A histidine flanked by glycines marks one edge of the binding site on this MoaF-related domain-containing protein from Nocardia. Nearby lie a patch of aromatic side chains and a loop carrying a proline. The binder was a 122-residue nanobody, numbered here sequentially along its chain, as is the target. Structures and outcomes alike were computed, and nothing was measured at the bench.

Target sequence: MKRISTLVTATAVVALNLAGCSSATAGPETTPYGGHFIAKIDNGVVFDLRFTPDGKQLTYRYLAGGHGEETVDPVIAKVGGQTYLITWFEPKTGFTVSHVENYTDHKVDLTWSYTRPDGTHALDLHTATIETAE

Starting nanobody: QVQLQESGGGLVQAGGSLRLSCAASGTTISDRAVGWYRQAPGKERELVASIFFDVIKNYADSVKGRFTISRDNAKNTVYLQMNSLKPEDTAVYYCAVSEKPYSMSASDFGYWGQGTQVTVSS

Folding the sequences together gives this model.
Amino acid sequence: MKRISTLVTATAVVALNLAGCSSATAGPETTPYGGHFIAKIDNGVVFDLRFTPDGKQLTYRYLAGGHGEETVDPVIAKVGGQTYLITWFEPKTGFTVSHVENYTDHKVDLTWSYTRPDGTHALDLHTATIETAE
Amino acid sequence: QVQLQESGGGLVQAGGSLRLSCAASGTTISDRAVGWYRQAPGKERELVASIFFDVIKNYADSVKGRFTISRDNAKNTVYLQMNSLKPEDTAVYYCAVSEKPYSMSASDFGYWGQGTQVTVSS
């Protein structure tokens, strides 16, 4: 004789009776995938950043504080909420760049890793603002 | 033909200030690294400041906080502001520009000026 125990889990339904019901958040989640952003660095550099929809390519273009543009192959990881770690190598300049792009707070924490003209290595820490360019 | 012309050197008392200029012709400096080197008698030439683009600036430890490198891309000119000068800053100062756009390698500094003398008296 096999005892069949049917466990009925009673789910307590708590009805939240809120006066003035919360409206649904209208804004879509901001992600880097297919994104177009303006980043303003604390040193006066301004970038136009364009990601392909699959996130396999990023084109950065200097709007201020530098010159030209380059398409690079970033690695992208979601690290929480609307916050992404994005790292790439720049073949033209020899920089390795890492961004922590927080689209909720419109903030980037970033590093530049490069070799100085005297052959010593540099790790520069910066902050930036970031906005969707549309 | 690339030419670099330094100016602004001279004699100054310790604690004083000078501003060096390096005017470039025959190349555009906006996408190139530019360095200020100095050489005292009997010493090796040393890099004291460099600028890549407008904002990537590096300094030798001996001049940090006293020297500021900058540039004006419209004038194709780089500046070295030298404050709180010391007798040990006495040297010939040279401007150098990279032969390669986007390179910061010291081995690519192939364009050089003739130098300007800075003498700091005690």
């Amino acid at each position: 004789m096999k005892r069949i125990s049917t466990l009925v889990t009673a789910t307590a339904v708590v009805a939240l009776n809120l006066a003035g019901c919360s409206s649904a958040t209208a804004g879509p989640e901001t992600t880097p995938y297919g994104g177009h952003f303006i980043a303003k660095i604390d040193n006066g550099v301004v970038f136009d950043l364009r990601f392909t929809p699959d996130g396999k390519q990023l084109t950065y273009r200097y709007l201020a504080g530098g010159h030209g543009e380059e398409t690079v192959d970033p690695v992208i990881a979601k690290v929480g909420g609307q916050t992404y770690l994005i790292t790439w190598f720049e073949p033209k300049t020899g920089f390795t760049v890492s961004h922590v792009e927080n689209y909720t707070d419109h903030k980037v924490d970033l590093t530049w890793s490069y070799t100085r003209p005297d052959g010593t290595h540099a790790l520069d820490l910066h902050t930036a603002t970031i906005e969707t360019a549309e | 033909q690339v030419q670099l012309q330094e100016s602004g050197g001279g004699l100054v008392q310790a604690g004083g200030s000078l501003r060096l200029s390096c005017a470039a012709s025959g190349t555009t400096i906006s996408d190139r690294a530019v360095g200020w080197y100095r050489q005292a008698p009997g010493k090796e030439r040393e890099l004291v400041a460099s600028i890549f683009f407008d904002v990537i600036k590096n300094y030798a430890d001996s001049v940090k906080g006293r020297f500021t490198i900058s540039r004006d891309n419209a004038k194709n000119t780089v500046y070295l502001q030298m404050n709180s000068l010391k007798p040990e800053d006495t040297a010939v100062y040279y401007c150098a520009v990279s032969e390669k756009p986007y390179s910061m390698s010291a081995s690519d500094f192939g364009y050089w000026g003739q130098g300007t003398q800075v003498t700091v008296s005690s």

The starting model rested mainly on CDR2, with support from CDR1, CDR3 and framework Leu47. Each candidate carried two nanobody substitutions and was compared with the parent, the best design up to that point.

## Candidate 1

Tyr102Phe/Phe109Tyr altered two CDR3 rings, which lay against target Lys92 and Pro117, respectively. The modelled interface deteriorated sharply, and no reliable binding mode emerged. Removing one hydroxyl and adding another is modest chemistry, and the contacts did not explain so large an effect.

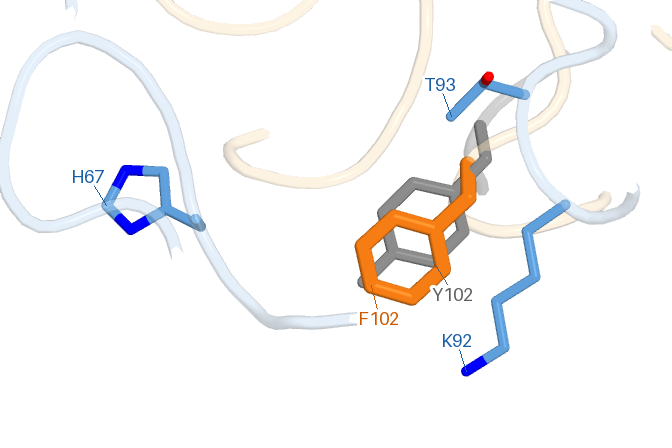
Tyr102Phe near target His67, Lys92 and Thr93, with the old side chain gray, the new one orange and target residues blue. Only one of the repeated predictions is pictured each time, with dashes for its possible hydrogen bonds; the text goes by what most predictions agree on, which may be fewer bonds.

## Candidate 2

Ser50Glu/Phe53Ser changed a CDR2 serine that grazed target Pro117 and a ring nestled against target Tyr62, Gly66 and His67. A steep deterioration followed, leaving the nanobody's position uncertain. Serine probably could not fill the ring's space, and glutamate may have been poorly accommodated beside the nonpolar proline.

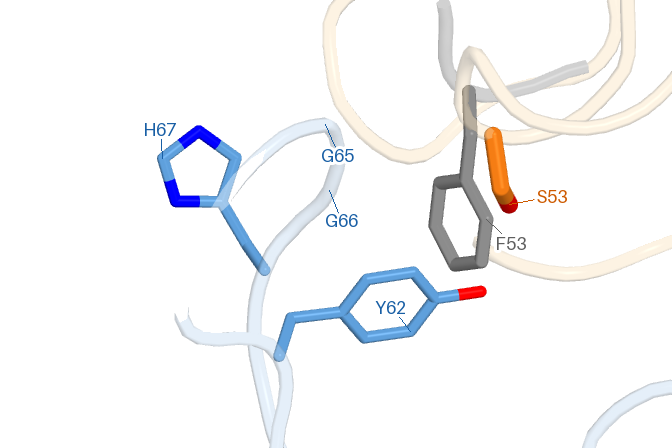
Phe53Ser with target Tyr62, Gly65, Gly66 and His67.

## Candidate 3

In CDR2, Asp54Trp/Val55Arg replaced an aspartate that brushed target Gly65 and a valine resting on target Asn43 and Val45. The modelled interface deteriorated greatly. With no trustworthy pose to inspect, crowding by two much larger side chains was only a plausible guess.

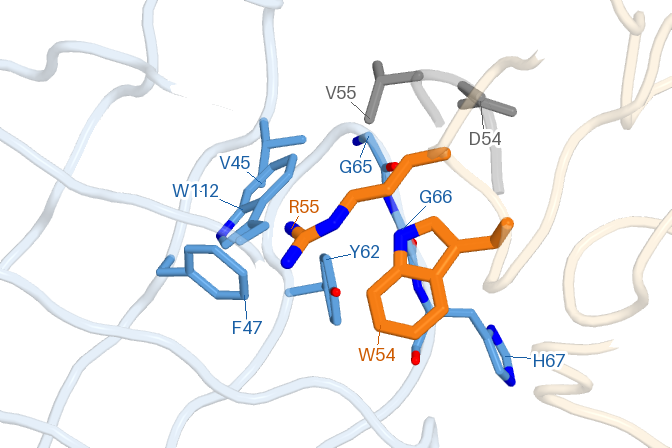
Asp54Trp/Val55Arg laid onto the parent's pose, near target Val45, Tyr62, Gly65 and Trp112.

## Candidate 4

Phe52Val/Tyr102Leu exchanged two rings for aliphatic groups. Phe52, in CDR2, had covered target Thr93 and Phe95, while Tyr102 met target Lys92. The interface deteriorated, and the model could not place the nanobody with confidence. Valine may have been too short to reach the target's phenylalanine.

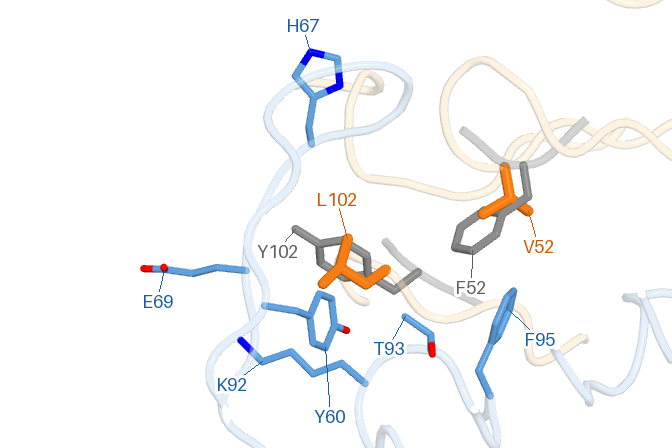
Phe52Val/Tyr102Leu near target His67, Lys92, Thr93 and Phe95.

## Candidate 5

Phe52Leu/Ile56Val trimmed the same phenylalanine and a CDR2 isoleucine seated on target Phe95, Trp112 and Tyr114. The modelled interface was essentially unchanged, so the parent stayed. Leu52 kept target Phe95 but lost Thr93, and Val56 retained all three aromatic partners. Nanobody Val55 now reached target Trp112, and Tyr102 reached target Thr93, perhaps compensating for the lost bulk.

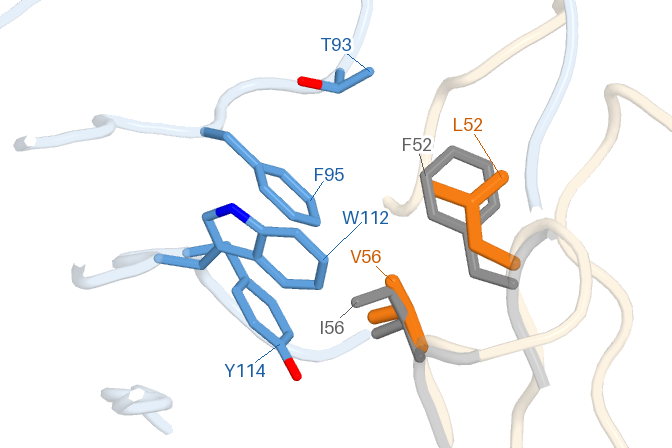
Phe52Leu/Ile56Val with target Thr93, Phe95, Trp112 and Tyr114.

## Candidate 6

Asp31Trp/Phe109Leu involved a CDR1 aspartate against target His67 and the CDR3 ring on target Pro117. This pair brought a severe deterioration, with no dependable pose. Tryptophan might have crowded the histidine, or leucine might have missed the flat contact that an aromatic ring offers proline.

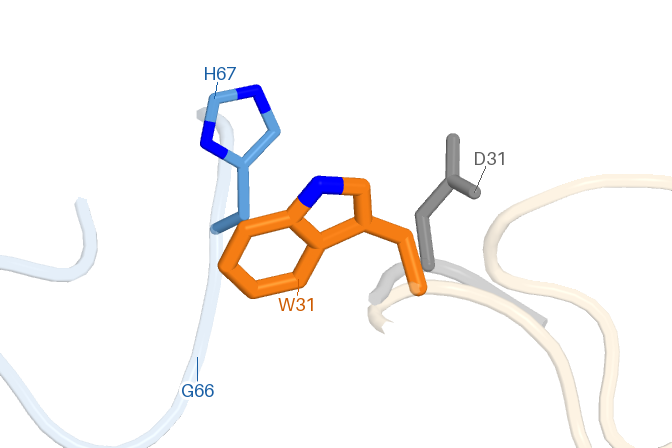
Asp31Trp beside target Gly66 and His67.

## Candidate 7

Ile56Gly/Tyr102Asn removed the side chain on the target's aromatic patch and shortened the one touching target Lys92. The modelled interface deteriorated heavily, and its geometry became uncertain. Unlike valine, glycine would leave the patch uncovered and loosen CDR2, although the asparagine could also have contributed.

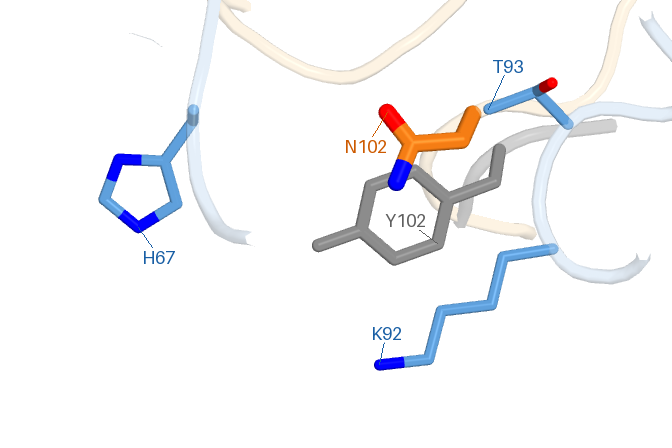
Tyr102Asn near target His67, Lys92 and Thr93.

## Candidate 8

Phe52Tyr/Ala106Thr added hydroxyl groups to the ring on target Thr93 and Phe95 and to a CDR3 alanine against target Pro117. The deterioration was large, and no convincing complex was predicted. Burying a hydroxyl without a hydrogen-bond partner is costly, which could have mattered at either position.

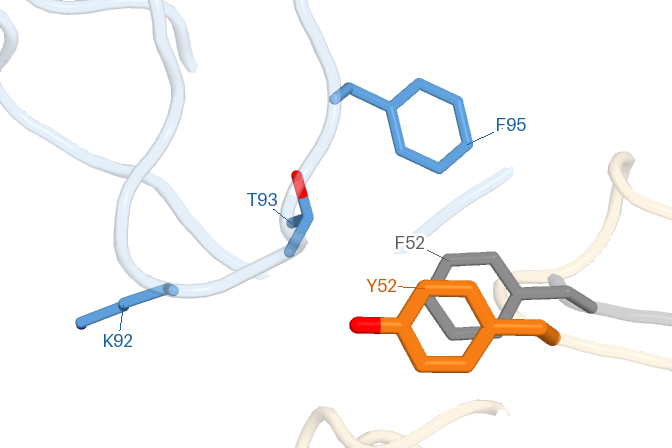
Phe52Tyr with target Lys92, Thr93 and Phe95.

## Candidate 9

Phe53His/Tyr102Gln replaced the ring against target Tyr62, Gly66 and His67, along with the tyrosine on target Lys92. The modelled interface improved, and this candidate became the parent.

His53 preserved the packing and added hydrogen bonds to target Tyr62 and the backbone of target His67. Gln102 bonded to that backbone too while staying on Lys92, and nanobody Asp54 formed a main-chain hydrogen bond with target Gly65. Glycine-rich loops leave their peptide groups accessible, which probably suited these polar side chains. Neither substitution could be credited alone.

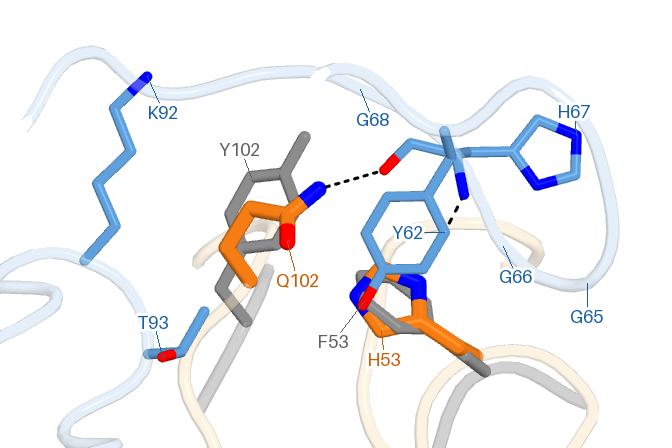
Phe53His/Tyr102Gln with target Tyr62, the Gly65 to Gly68 loop, Lys92 and Thr93.

## Candidate 10

Gln102Tyr/Met104Ala restored the tyrosine in place of the glutamine bonded to target His67, and truncated a CDR3 methionine spanning target Phe95, Tyr114 and Pro117. The interface deteriorated drastically and had no well-defined pose. Alanine would leave a hydrophobic gap, and the glutamine's bond may also have been missed.

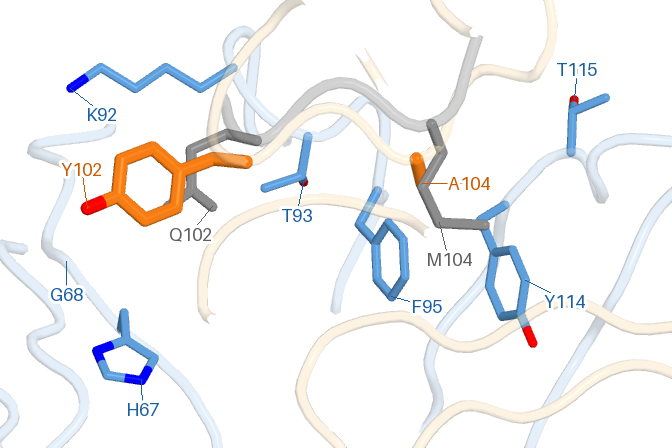
Gln102Tyr/Met104Ala near target His67, Lys92, Phe95 and Tyr114.

## Candidate 11

Ser30Pro/Asp31Asn changed two CDR1 neighbours of target His67, the serine skimming it and the aspartate lying against it. The modelled interface deteriorated. Both new residues touched that histidine, but nanobody His53 lost its packing and backbone hydrogen bond there. Proline's rigidity or the loss of charge may have shifted the loops.

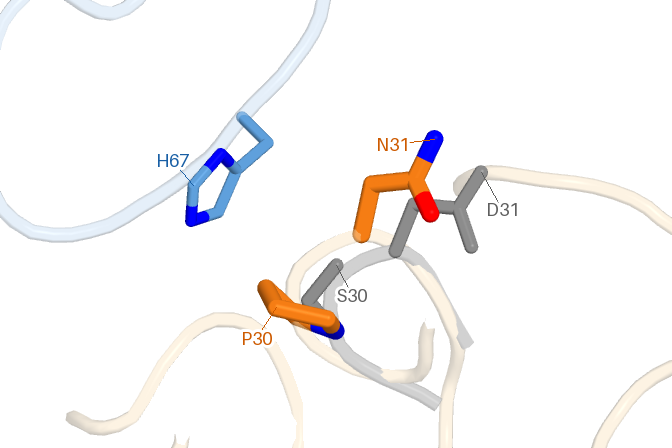
Ser30Pro/Asp31Asn beside target His67.

## Candidate 12

Ser30Asp/Phe109Tyr revisited the serine at the fringe of target His67 and the ring on target Pro117. The result was a deterioration, although Asp30 settled against the histidine and Tyr109 kept the proline. The contacts offered no explanation, but Phe109Tyr had now appeared in two unfavorable pairs.

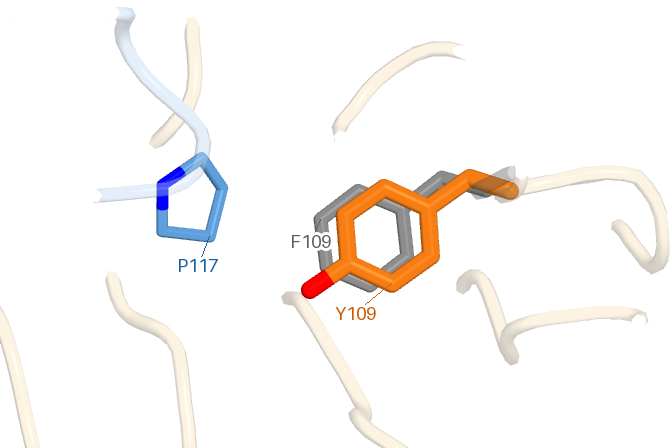
Phe109Tyr beside target Pro117.

## Candidate 13

Asp54Gly/Gln102Tyr altered the residues hydrogen-bonded to the backbone of target Gly65 and His67, respectively. The modelled interface deteriorated sharply, with no credible placement of the nanobody. Glycine can still make a main-chain bond, but its flexibility may have unsettled CDR2. The returning tyrosine, shared with candidate 10, was also suspect.

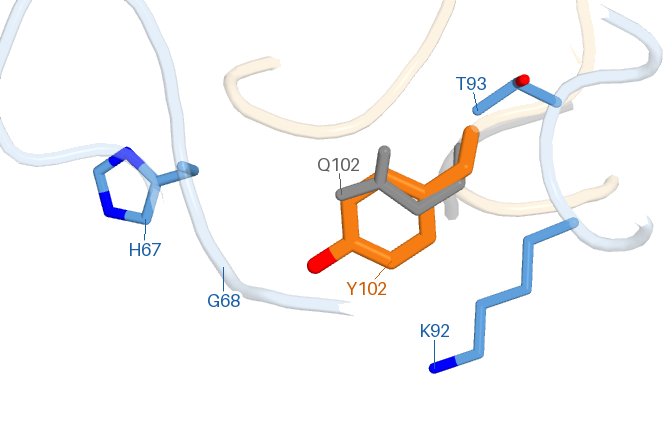
Gln102Tyr near target His67, Gly68, Lys92 and Thr93.

## Candidate 14

Ser30Asp/Ile56Phe combined a change at the edge of target His67 with enlargement of the isoleucine on target Phe95, Trp112 and Tyr114. The interface improved, and both substitutions were carried forward.

Phe56 met the same three rings, and Asp30 lay against the histidine. Nanobody Asn58 gained a hydrogen bond to target Asp118, and Gln102 reached target Thr93. In exchange, the bonds from His53 to target Tyr62 and from Gln102 to target His67 disappeared, as did Val55's contact with target Asn43. Since Ser30Asp had also featured in a deterioration, fuller aromatic packing seemed the likelier cause, though it was never tested alone.

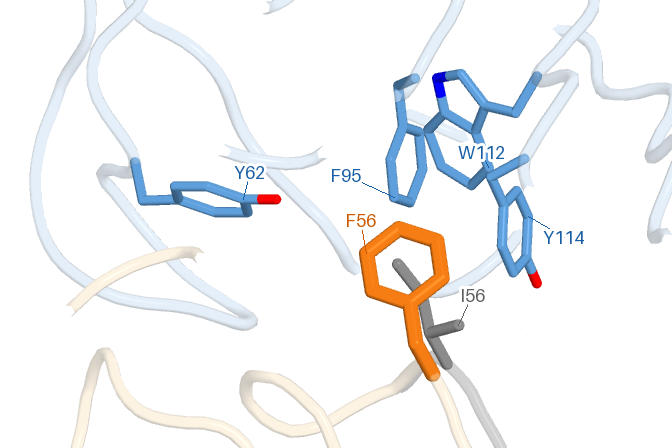
Ile56Phe among target Tyr62, Phe95, Trp112 and Tyr114.

## Candidate 15

Ser50Asp/Ser103Thr changed a CDR2 serine now resting on target Pro117 and a CDR3 serine just reaching target Lys92. The modelled interface deteriorated greatly. Asp50 stayed on the proline, Thr103 grazed target Lys92 and Thr93, and Gln102 traded packing on Thr93 for a main-chain bond. As in candidate 2, a carboxylate at position 50 may have been unfavorable, facing the proline and a loop that carries target Asp118.

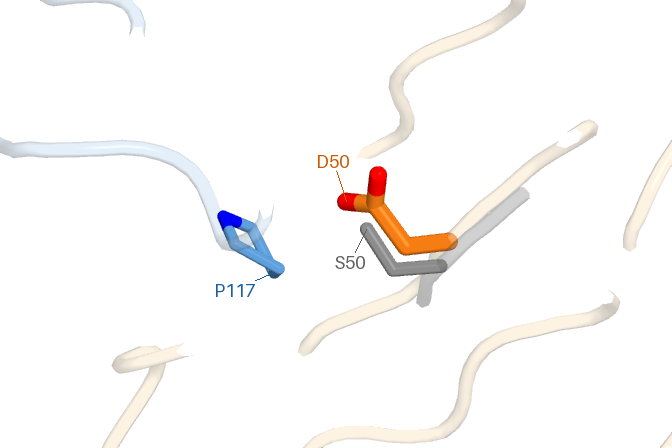
Ser50Asp beside target Pro117.

## Candidate 16

In CDR2, Asp54Glu/Asn58His lengthened the residue whose backbone bonded to target Gly65 and replaced the asparagine bonded to target Arg116 and Asp118. An improvement followed, making this the new parent. Glu54 and His58 kept those bonds, while nanobody Ala106 left target Pro117. The imidazole may have fitted better between the two charged residues, but the contacts showed no clear reason for the gain.

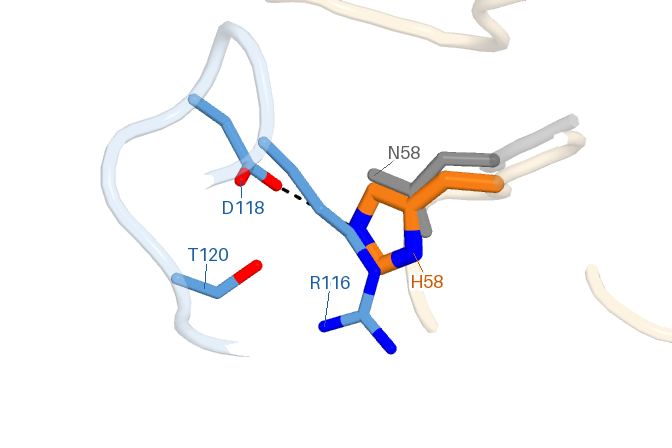
Asn58His with target Arg116, Asp118 and Thr120.

## Candidate 17

Asp31Tyr/Ser103Val changed two residues in only marginal contact, with target His67 and Lys92, respectively. The modelled interface deteriorated severely. Tyr31 pressed on the histidine while Asp30 lost contact with it, and Val103 remained peripheral. The large ring may have displaced its neighbour, though both β-branched replacements of Ser103 had also accompanied large losses.

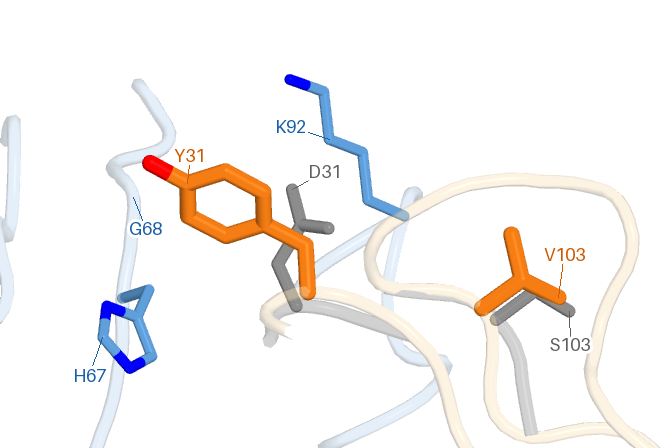
Asp31Tyr/Ser103Val near target His67, Gly68 and Lys92.

## What the predictions favor

Candidate 16 was the best design overall, carrying Ser30Asp/Phe53His/Asp54Glu/Ile56Phe/Asn58His/Tyr102Gln. Its interface was confidently modelled and greatly improved over the start.

Final nanobody: QVQLQESGGGLVQAGGSLRLSCAASGTTIDDRAVGWYRQAPGKERELVASIFHEVFKHYADSVKGRFTISRDNAKNTVYLQMNSLKPEDTAVYYCAVSEKPQSMSASDFGYWGQGTQVTVSS

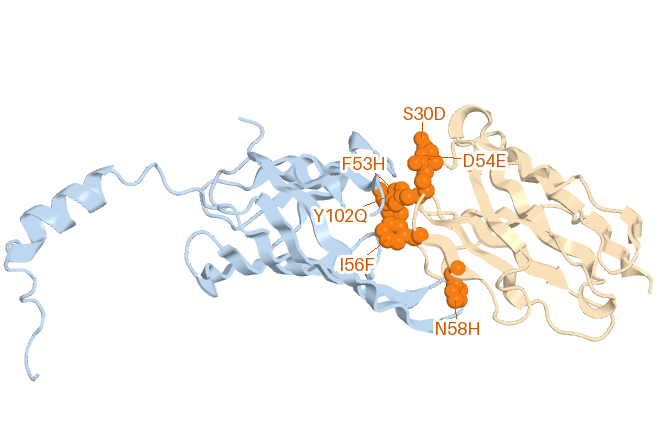
The final complex, with the target pale blue, the nanobody pale orange and side chains differing from the start as orange spheres.

The predictions favored hydrophobic cover for the target's aromatic patch of Phe95, Trp112 and Tyr114, supplied by nanobody Phe52, Phe56 and Met104. Leucine at 52 with valine at 56 was tolerated. Around the target's His67 loop, they favored a polar ring at 53, a main-chain bond from 54 and acidic residues at 30 and 31, with glutamine at 102 on target Lys92 and Thr93. Target Pro117 was enclosed by nanobody Leu47, Ser50, Met104 and Phe109, while His58 hydrogen-bonded to target Arg116 and Asp118.

Because substitutions came in pairs, the cautions are tentative. The predictions disfavored drastic truncation at nanobody positions 53, 56 and 104, acids at 50, large rings at 31, glycine or tryptophan at 54, β-branching at 103, and added hydroxyls at 52, 106 and 109.